# Sequence variants of a minibinder against a Brevibacillus BC1872 family protein

Target, a BC1872 family protein from Brevibacillus: MTEQQIIKTLGEKVMGWEPFFHEGMQLWGWKQELPYYFTSGWNPLKNVEHAWKLVEKFEQYSILKGKFEENQTVSLYNNGWHAGTGKTICEAAVNAAMNYVKKSSV

Starting binder: MKLPRTREEVRAFLKEEFPGLLEAVERNGVLFISPPKKEGDPYAFLEYVNFEKGTLRPVPISVDASPEEIAAAIEEELSR

Predicted complex (target, then binder):
């Protein structure tokens, strides 16, 4: 999946944000508590505050990194645990959230 | 005065009435004024699009707002 496809999936499936089309800008965005994001304005792969919004949607979480490991592991609980790894906490959180989405779509 | 609505109308209004404010707006964004949600409602919406943050914040503005009230609302949005 492309970065843009991942961001769109997470905004809709994890955050539950309502999509809207802004006629003046000719761009898609998401309605939620103000300010609204355009789809180009929210990126949990690169912005730690945006990644934290993902994590906060889950009932429980854990973040684990061993002293001699390069990658971090994020685990997210919602009707089972879903884990993801990455070199950054943003990547690990996004990968965990995407694994949640993949299992929920079945 | 009729409220400007489209980007072009808002830009023309600011260029004539408040050209320094137009410069401040266009440094990082663009403004729209969208219509009231229901016909007859007393409030339209001032919409500042922030290109740096990739965000939109609609705020109410009276349909009868004076040029000075419009400028004050814009200044408030730019200071956020």
């Amino acid at each position: 999946m492309t970065e843009q496809q991942i961001i769109k999936t997470l905004g809709e499936k994890v955050m539950g944000w309502e999509p809207f089309f802004h006629e003046g800008m000719q761009l898609w965005g998401w309605k939620q508590e103000l300010p609204y994001y355009f789809t180009s304005g929210w990126n949990p792969l690169k912005n730690v505050e945006h990644a934290w919004k993902l994590v906060e949607k889950f009932e429980q979480y854990s973040i684990l990194k061993g002293k001699f490991e390069e990658n971090q592991t994020v685990s997210l609980y919602n009707n089972g645990w879903h884990a993801g790894t990455g070199k950054t906490i943003c990547e690990a959180a996004v990968n965990a959230a995407m694994n949640y989405v993949k299992k929920s779509s079945v | 005065m009729k409220l400007p609505r489209t980007r072009e109308e808002v830009r023309a209004f600011l260029k004539e009435e408040f050209p320094g404010l137009l410069e401040a707006v266009e440094r990082n964004g663009v403004l729209f004024i969208s219509p009231p949600k229901k016909e007859g409602d007393p409030y339209a919406f001032l919409e500042y699009v922030n290109f740096e943050k990739g965000t939109l914040r609609p705020v109410p503005i009276s349909v009868d707002a004076s040029p000075e009230e419009i400028a004050a609302a814009i200044e408030e949005e730019l200071s956020r």

All structures and outcomes described here are computed predictions, and none has been checked by experiment.

## Variant 1: V30S+E47G+K53Q

V30S+E47G+K53Q scores far below the starting binder, which remains the reference. In the reference, binder E47 hydrogen-bonds to target H22, while V30 and K53 only graze target M25 and G41, respectively. The variant has no reliable bound model. Glycine cannot make the side-chain hydrogen bond and tends to weaken a β-strand, making E47G a plausible but unisolated cause.

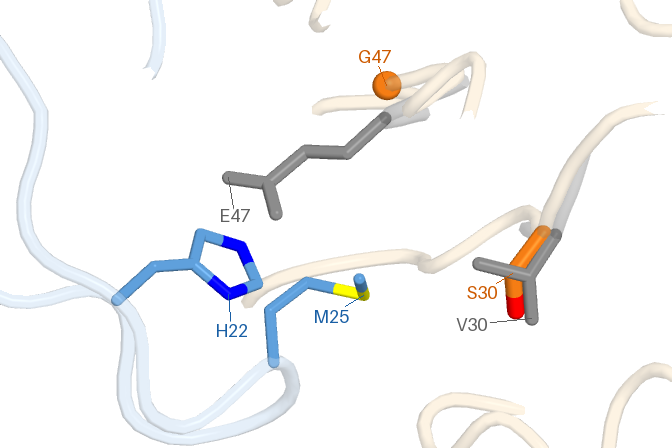
E47G and V30S, overlaid on the reference pose near target H22 and M25, with old side chains in gray, new ones in orange and target residues in blue. These views use one predicted model apiece and draw its polar contacts as dashes; the description keeps to bonds found in a majority of the models.

## Variant 2: G54T

G54T is predicted to destabilize the complex severely. G54, in the binder's third strand, forms a backbone hydrogen bond with target F38, and with threonine there the binder cannot be placed with confidence. Threonine branches at its β-carbon, so it may crowd the spot where the two backbones meet.

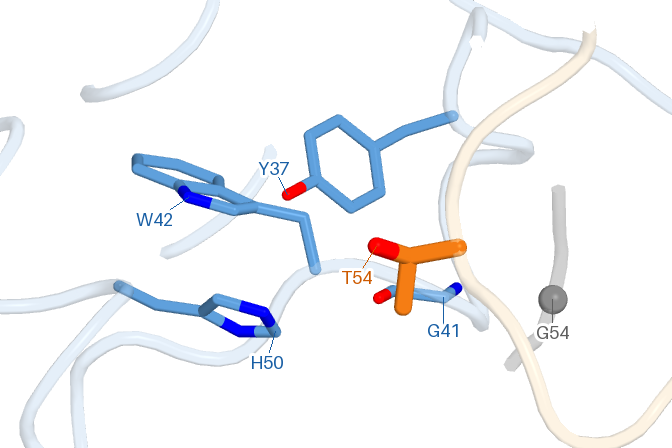
G54T, overlaid on the reference pose, with target Y37, G41, W42 and H50.

## Variant 3: V30N+F32N+G54S

With V30N+F32N+G54S, predicted binding is much weaker. F32, in the binder's first strand, normally lies against target H22, G24 and M25, and V30 brushes M25. Both become polar asparagines, while serine adds a hydroxyl beside the backbone bond to target F38. No dependable pose emerges; lost nonpolar contact may contribute, but the changes cannot be separated.

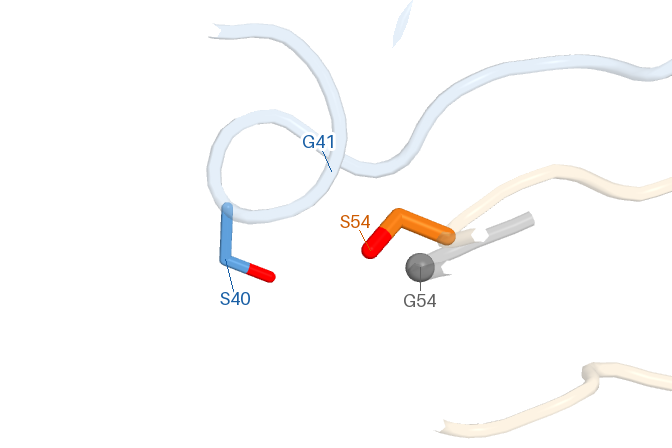
G54S, overlaid on the reference pose, with target S40 and G41.

## Variant 4: K2E+V49P+L56V

The predicted effect of K2E+V49P+L56V is strongly negative, and the binding mode becomes uncertain. Binder K2 makes no lasting target contact, but V49 rests on target M25 and F38. Binder L56 meets the target's aromatic F20, Y36 and F38 and forms a backbone hydrogen bond with Y36. Proline probably disrupts the binder's second strand, and valine may be too short to replace L56.

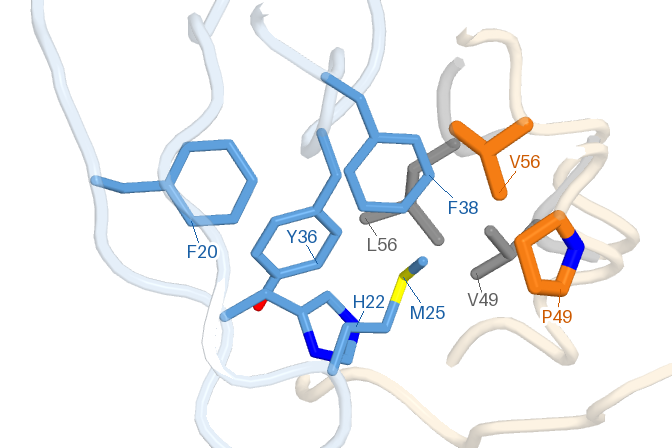
L56V and V49P with target F20, H22, M25, Y36 and F38.

## Variant 5: G54M

G54M scores above the reference and takes its place. Methionine keeps the backbone hydrogen bond to target F38 and adds packing against that residue, which glycine, lacking a side chain, does not supply. The position therefore need not be small. The contrast with G54T suggests that a flexible, unbranched, nonpolar chain can reach the aromatic ring without disturbing the strand pairing.

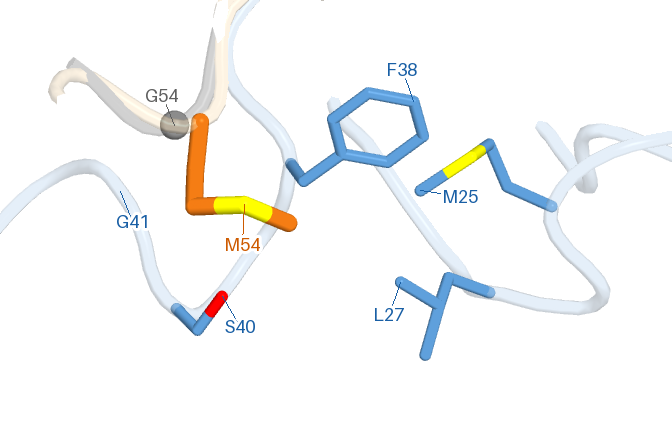
G54M with target M25, L27, F38, S40 and G41.

## Variant 6: V49S+T55W+P58L

V49S+T55W+P58L falls far below the G54M reference and yields no trustworthy pose. In the reference, binder V49 contacts target M25 and F38, T55 sits against target P35 and Y37, and P58 touches target Y36. Serine offers less nonpolar surface than valine, and tryptophan may be too bulky for the place threonine occupies. Either could contribute, and the variant says little about leucine at 58 alone.

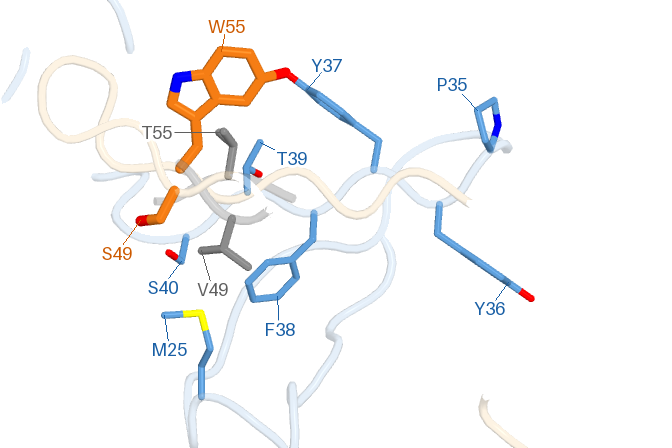
T55W and V49S with target M25, P35, Y37, F38 and neighboring residues.

## Variant 7: R57M+P58I

R57M+P58I is predicted to stabilize the complex and joins G54M in the reference. Binder M57 lies against target L34 and P35, as R57 does in the preceding design, but brings no charge to this nonpolar loop. I58 keeps the proline's contact with target Y36 and also reaches L34. Isoleucine suits a β-strand as well, so both packing and backbone preference may help, although the gain belongs to the pair.

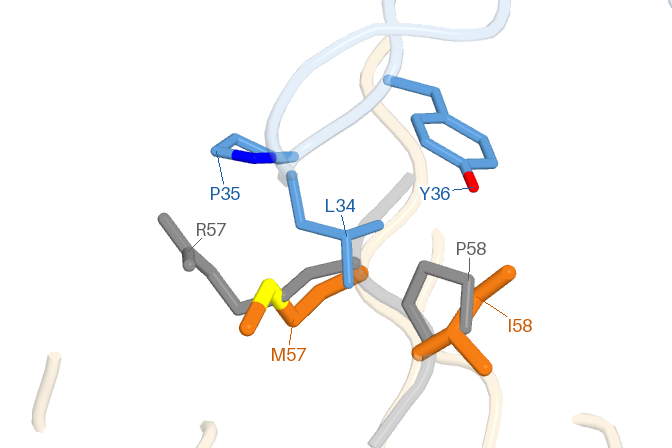
R57M and P58I with target L34, P35 and Y36.

## Variant 8: V10F+I58A+A71L

Predicted binding is weaker for V10F+I58A+A71L, so the reference stands. Alanine at binder position 58 gives up target Y36 and retains only a glancing contact with L34. Positions 10 and 71 lie in binder helices and have no persistent target contact before or after. The shortened side chain at 58 is the visible explanation, though the larger helical residues could also affect the fold.

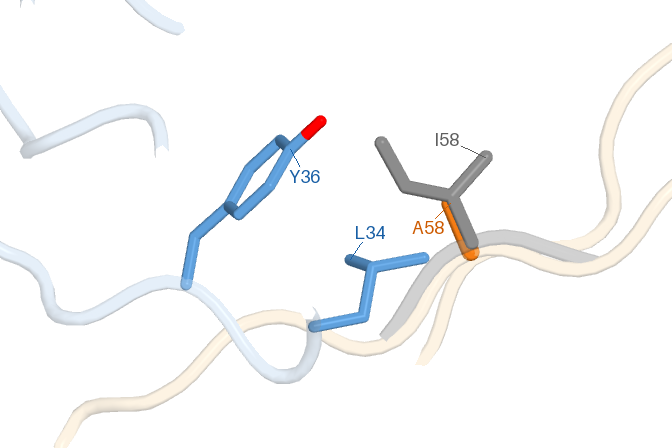
I58A with target L34 and Y36.

## Variant 9: F32L+M57F+I58L

F32L+M57F+I58L has a negative predicted effect and is not retained. Binder L32 still meets target H22 and G24 but loses M25, against which binder V30 now packs. F57 preserves the contacts with target L34 and P35, whereas L58 keeps Y36 and loses L34. All the replacements are hydrophobic, which suggests that shape matters here as well as nonpolar character.

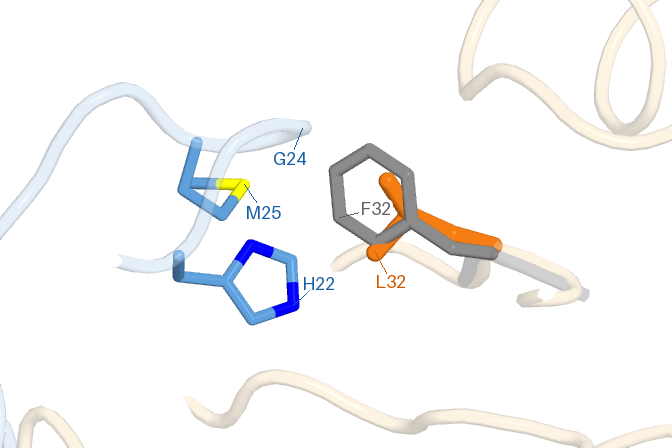
F32L with target H22, G24 and M25.

## Variant 10: L56I+M57L+I58W

L56I+M57L+I58W is predicted to destabilize the complex greatly, leaving no well-defined pose. In the reference, binder L56 contacts target H22 as well as F20, Y36 and F38, while M57 and I58 together cover target L34, P35 and Y36. Isoleucine moves the branch at 56 closer to the backbone, and tryptophan adds considerable bulk at 58. Poor fit along this strand is plausible but cannot be traced to one change.

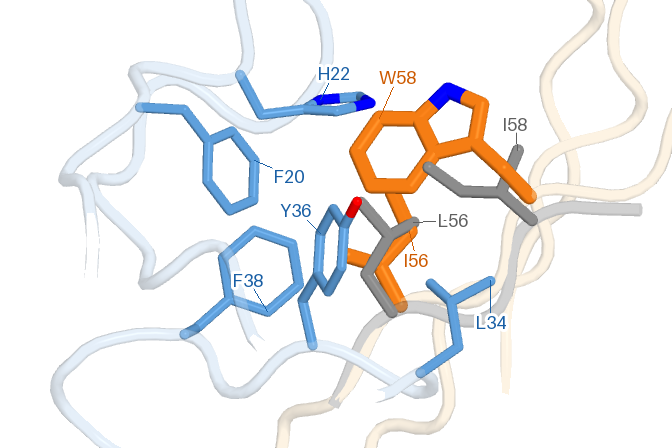
L56I and I58W with target F20, H22, L34, Y36 and F38.

## Variant 11: F32L+M54L+I58V

F32L+M54L+I58V scores far below the reference. Binder L54 maintains the backbone hydrogen bond to target F38, but its packing shifts from that residue to S40 and G41. L32 again loses target M25, and the shorter V58 holds L34 without Y36. Binder E47 gains packing against target H22, which evidently does not compensate. Each conservative change sheds a contact with a large hydrophobic side chain, and these losses may add up.

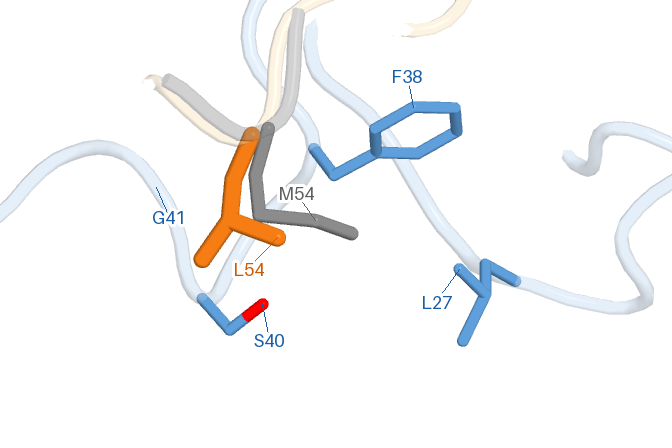
M54L with target L27, F38, S40 and G41.

## Variant 12: I58N

I58N weakens predicted binding and is set aside. Binder I58 packs against target L34 and Y36, whereas asparagine only skims L34. An amide is similar in size but polar, and presumably a poorer partner for leucine and a tyrosine ring. As a lone change, it directly supports the value of isoleucine at this position.

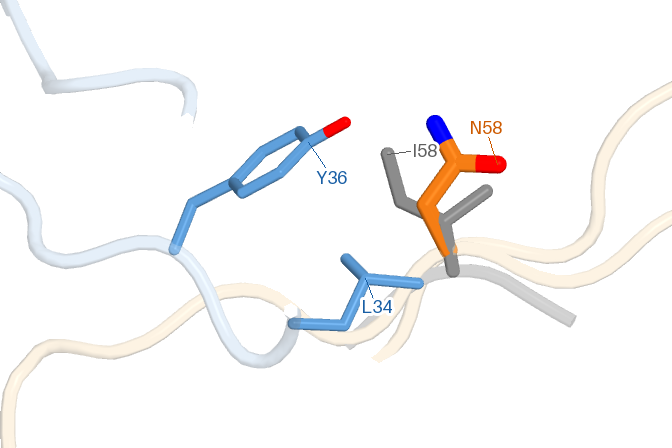
I58N with target L34 and Y36.

## Variant 13: F32W

The predicted effect of F32W is negative, and phenylalanine stays. Tryptophan retains the contacts with target H22 and M25 but not G24, and binder L56 loses its contact with H22. The larger ring system may sit differently against this part of the target and disturb the packing nearby. Extra aromatic surface is apparently no advantage here.

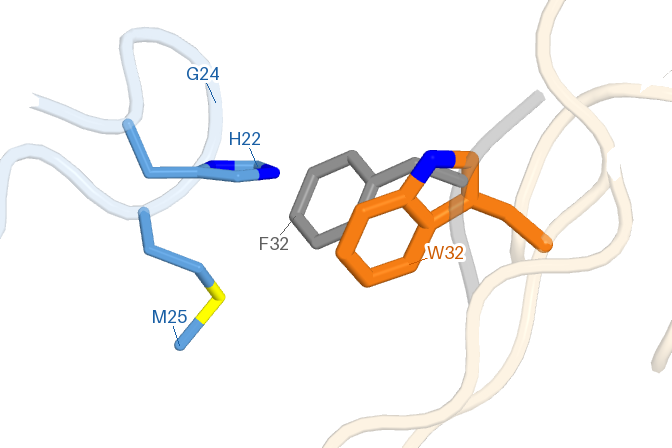
F32W with target H22, G24 and M25.

## Variant 14: E26D+L31V+K53R

E26D+L31V+K53R scores above the reference, and all three changes are carried forward. Binder positions 26, in the second helix, and 31, in the first strand, have no steady contact with the target in either design. R53, in a binder loop, grazes target G41 just as lysine does. The contacts do not explain the improvement; an indirect effect through the binder's fold is possible.

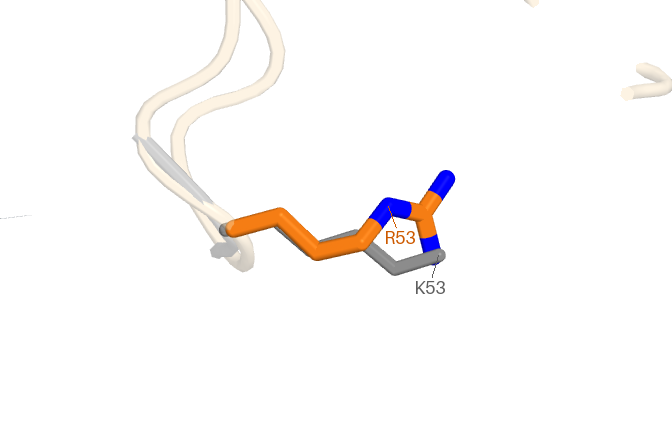
K53R, with no target residue close enough to be drawn.

## Variant 15: E47T+V49I+F51Y

For E47T+V49I+F51Y, predicted binding is far weaker than for the updated reference, and no pose is well supported. Threonine may be too short to reproduce the hydrogen bond from binder E47 to target H22. Isoleucine enlarges the side chain that rests on target M25 and F38, and tyrosine adds a hydroxyl to F51, a loop residue that brushes M25. Their separate contributions are unresolved.

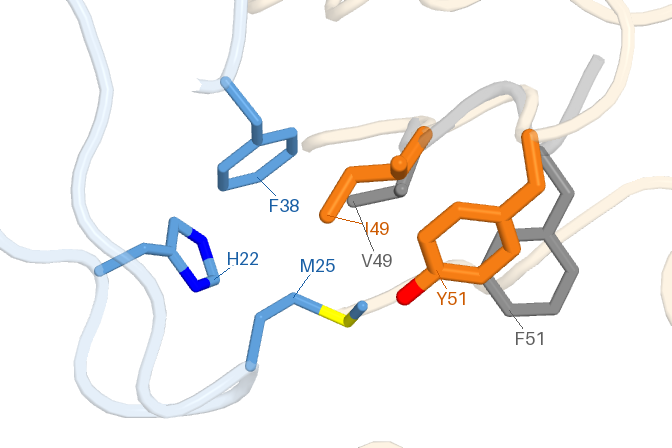
V49I and F51Y, overlaid on the reference pose, with target H22, M25 and F38.

## Variant 16: F32K+L56F

F32K+L56F has a large negative predicted effect. Binder F56 preserves the leucine's contacts, including the backbone bond to target Y36, but K32 no longer engages target H22, G24 or M25. Elsewhere, binder E47 loses its hydrogen bond to H22 and I58 leaves target L34 and Y36, while binder F51 gains packing on M25. Such scattered losses suggest a shifted interface, which the charge at 32, the bulk at 56 or both could produce.

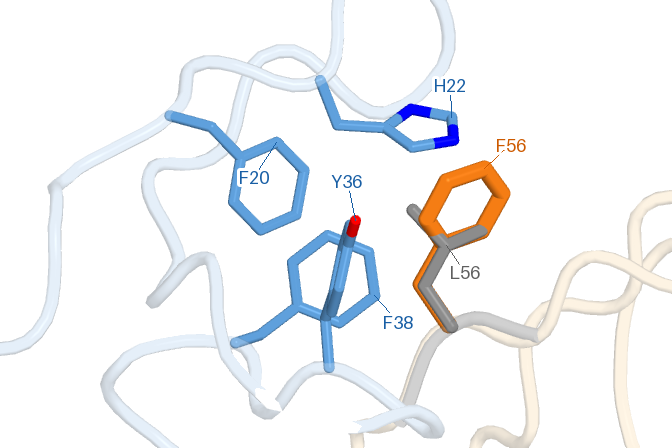
L56F with target F20, H22, Y36 and F38.

## Variant 17: F32H+V49L+M54G

F32H+V49L+M54G lands far below the reference, without a credible bound model. The return to glycine removes the methionine that packs on target F38 and proved favorable in variant 5. The starting binder docks with glycine there, however, so the other changes probably contribute. Histidine brings a more polar ring to target H22, G24 and M25, and leucine reshapes the side chain facing M25 and F38.

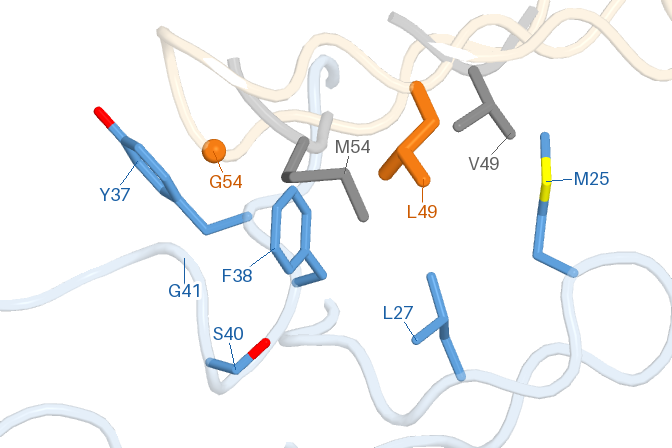
M54G and V49L with target M25, L27, Y37, F38, S40 and G41.

## Variant 18: F32V

F32V is predicted to destabilize the complex, and the reference is unchanged. Binder V32 makes no sustained contact with the target, where phenylalanine spans H22, G24 and M25. Valine is nonpolar and well suited to a strand but appears too short. Together with F32W, this points to a preference for a side chain of about phenylalanine's size and shape.

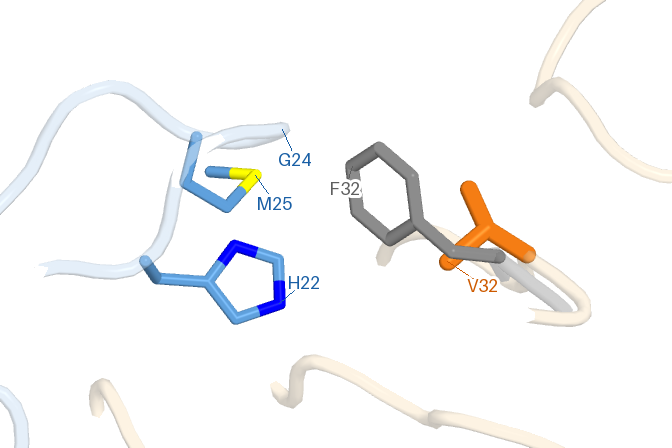
F32V with target H22, G24 and M25.

## Variant 19: E47R

With E47R, predicted binding is much weaker, and the change is not kept. The binder glutamate that hydrogen-bonds to target H22 gives way to a longer, positively charged side chain that cannot act as an acceptor, and no reliable pose remains. Variants 1 and 15 also replace E47 and fare similarly, but this one isolates the position. The lost bond is a likely cause, though arginine's charge and bulk may add to it.

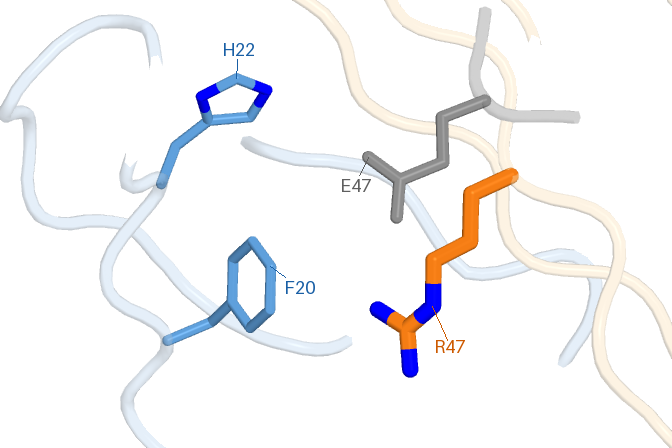
E47R with target F20 and H22.

## Final design and target preferences

The best design is variant 14, which carries E26D+L31V+K53R+G54M+R57M+P58I. It scores far above the starting binder, and its interface is predicted with confidence.

Final binder: MKLPRTREEVRAFLKEEFPGLLEAVDRNGVVFISPPKKEGDPYAFLEYVNFERMTLMIVPISVDASPEEIAAAIEEELSR

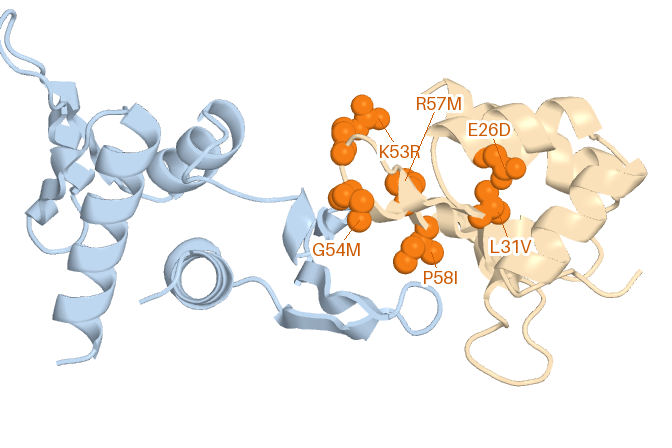
The whole final complex, with the target in pale blue, the binder in pale orange and the side chains that differ from the start as orange spheres.

The predictions favor a binder strand that pairs with the target's Y36–F38 segment, through backbone hydrogen bonds from position 54 to F38 and from 56 to Y36, and covers the surrounding surface with nonpolar side chains. Flexible methionine at binder position 54 packs on target F38, and isoleucine at 58 bridges target L34 and Y36. Leucine at 56 sits among target F20, H22, Y36 and F38, threonine at 55 meets P35 and Y37, and methionine at 57 covers L34 and P35.

On the binder's other strands, the models prefer phenylalanine at 32 against target H22, G24 and M25, glutamate at 47 as a hydrogen-bond partner for H22, and compact valine at 49 against M25 and F38. Support for V49, T55, L56 and M57 is less direct, because these positions change only in combination.

The clearest choices to avoid are arginine at 47 and threonine at 54, both with large predicted penalties, followed by asparagine at 58 and valine or tryptophan at 32. Combined variants also caution against alanine at 58, proline at 49, and polar or charged residues at 32. Even swaps among hydrophobic residues often cost contacts, so the predictions favor matching length and branching to each site over simply adding bulk.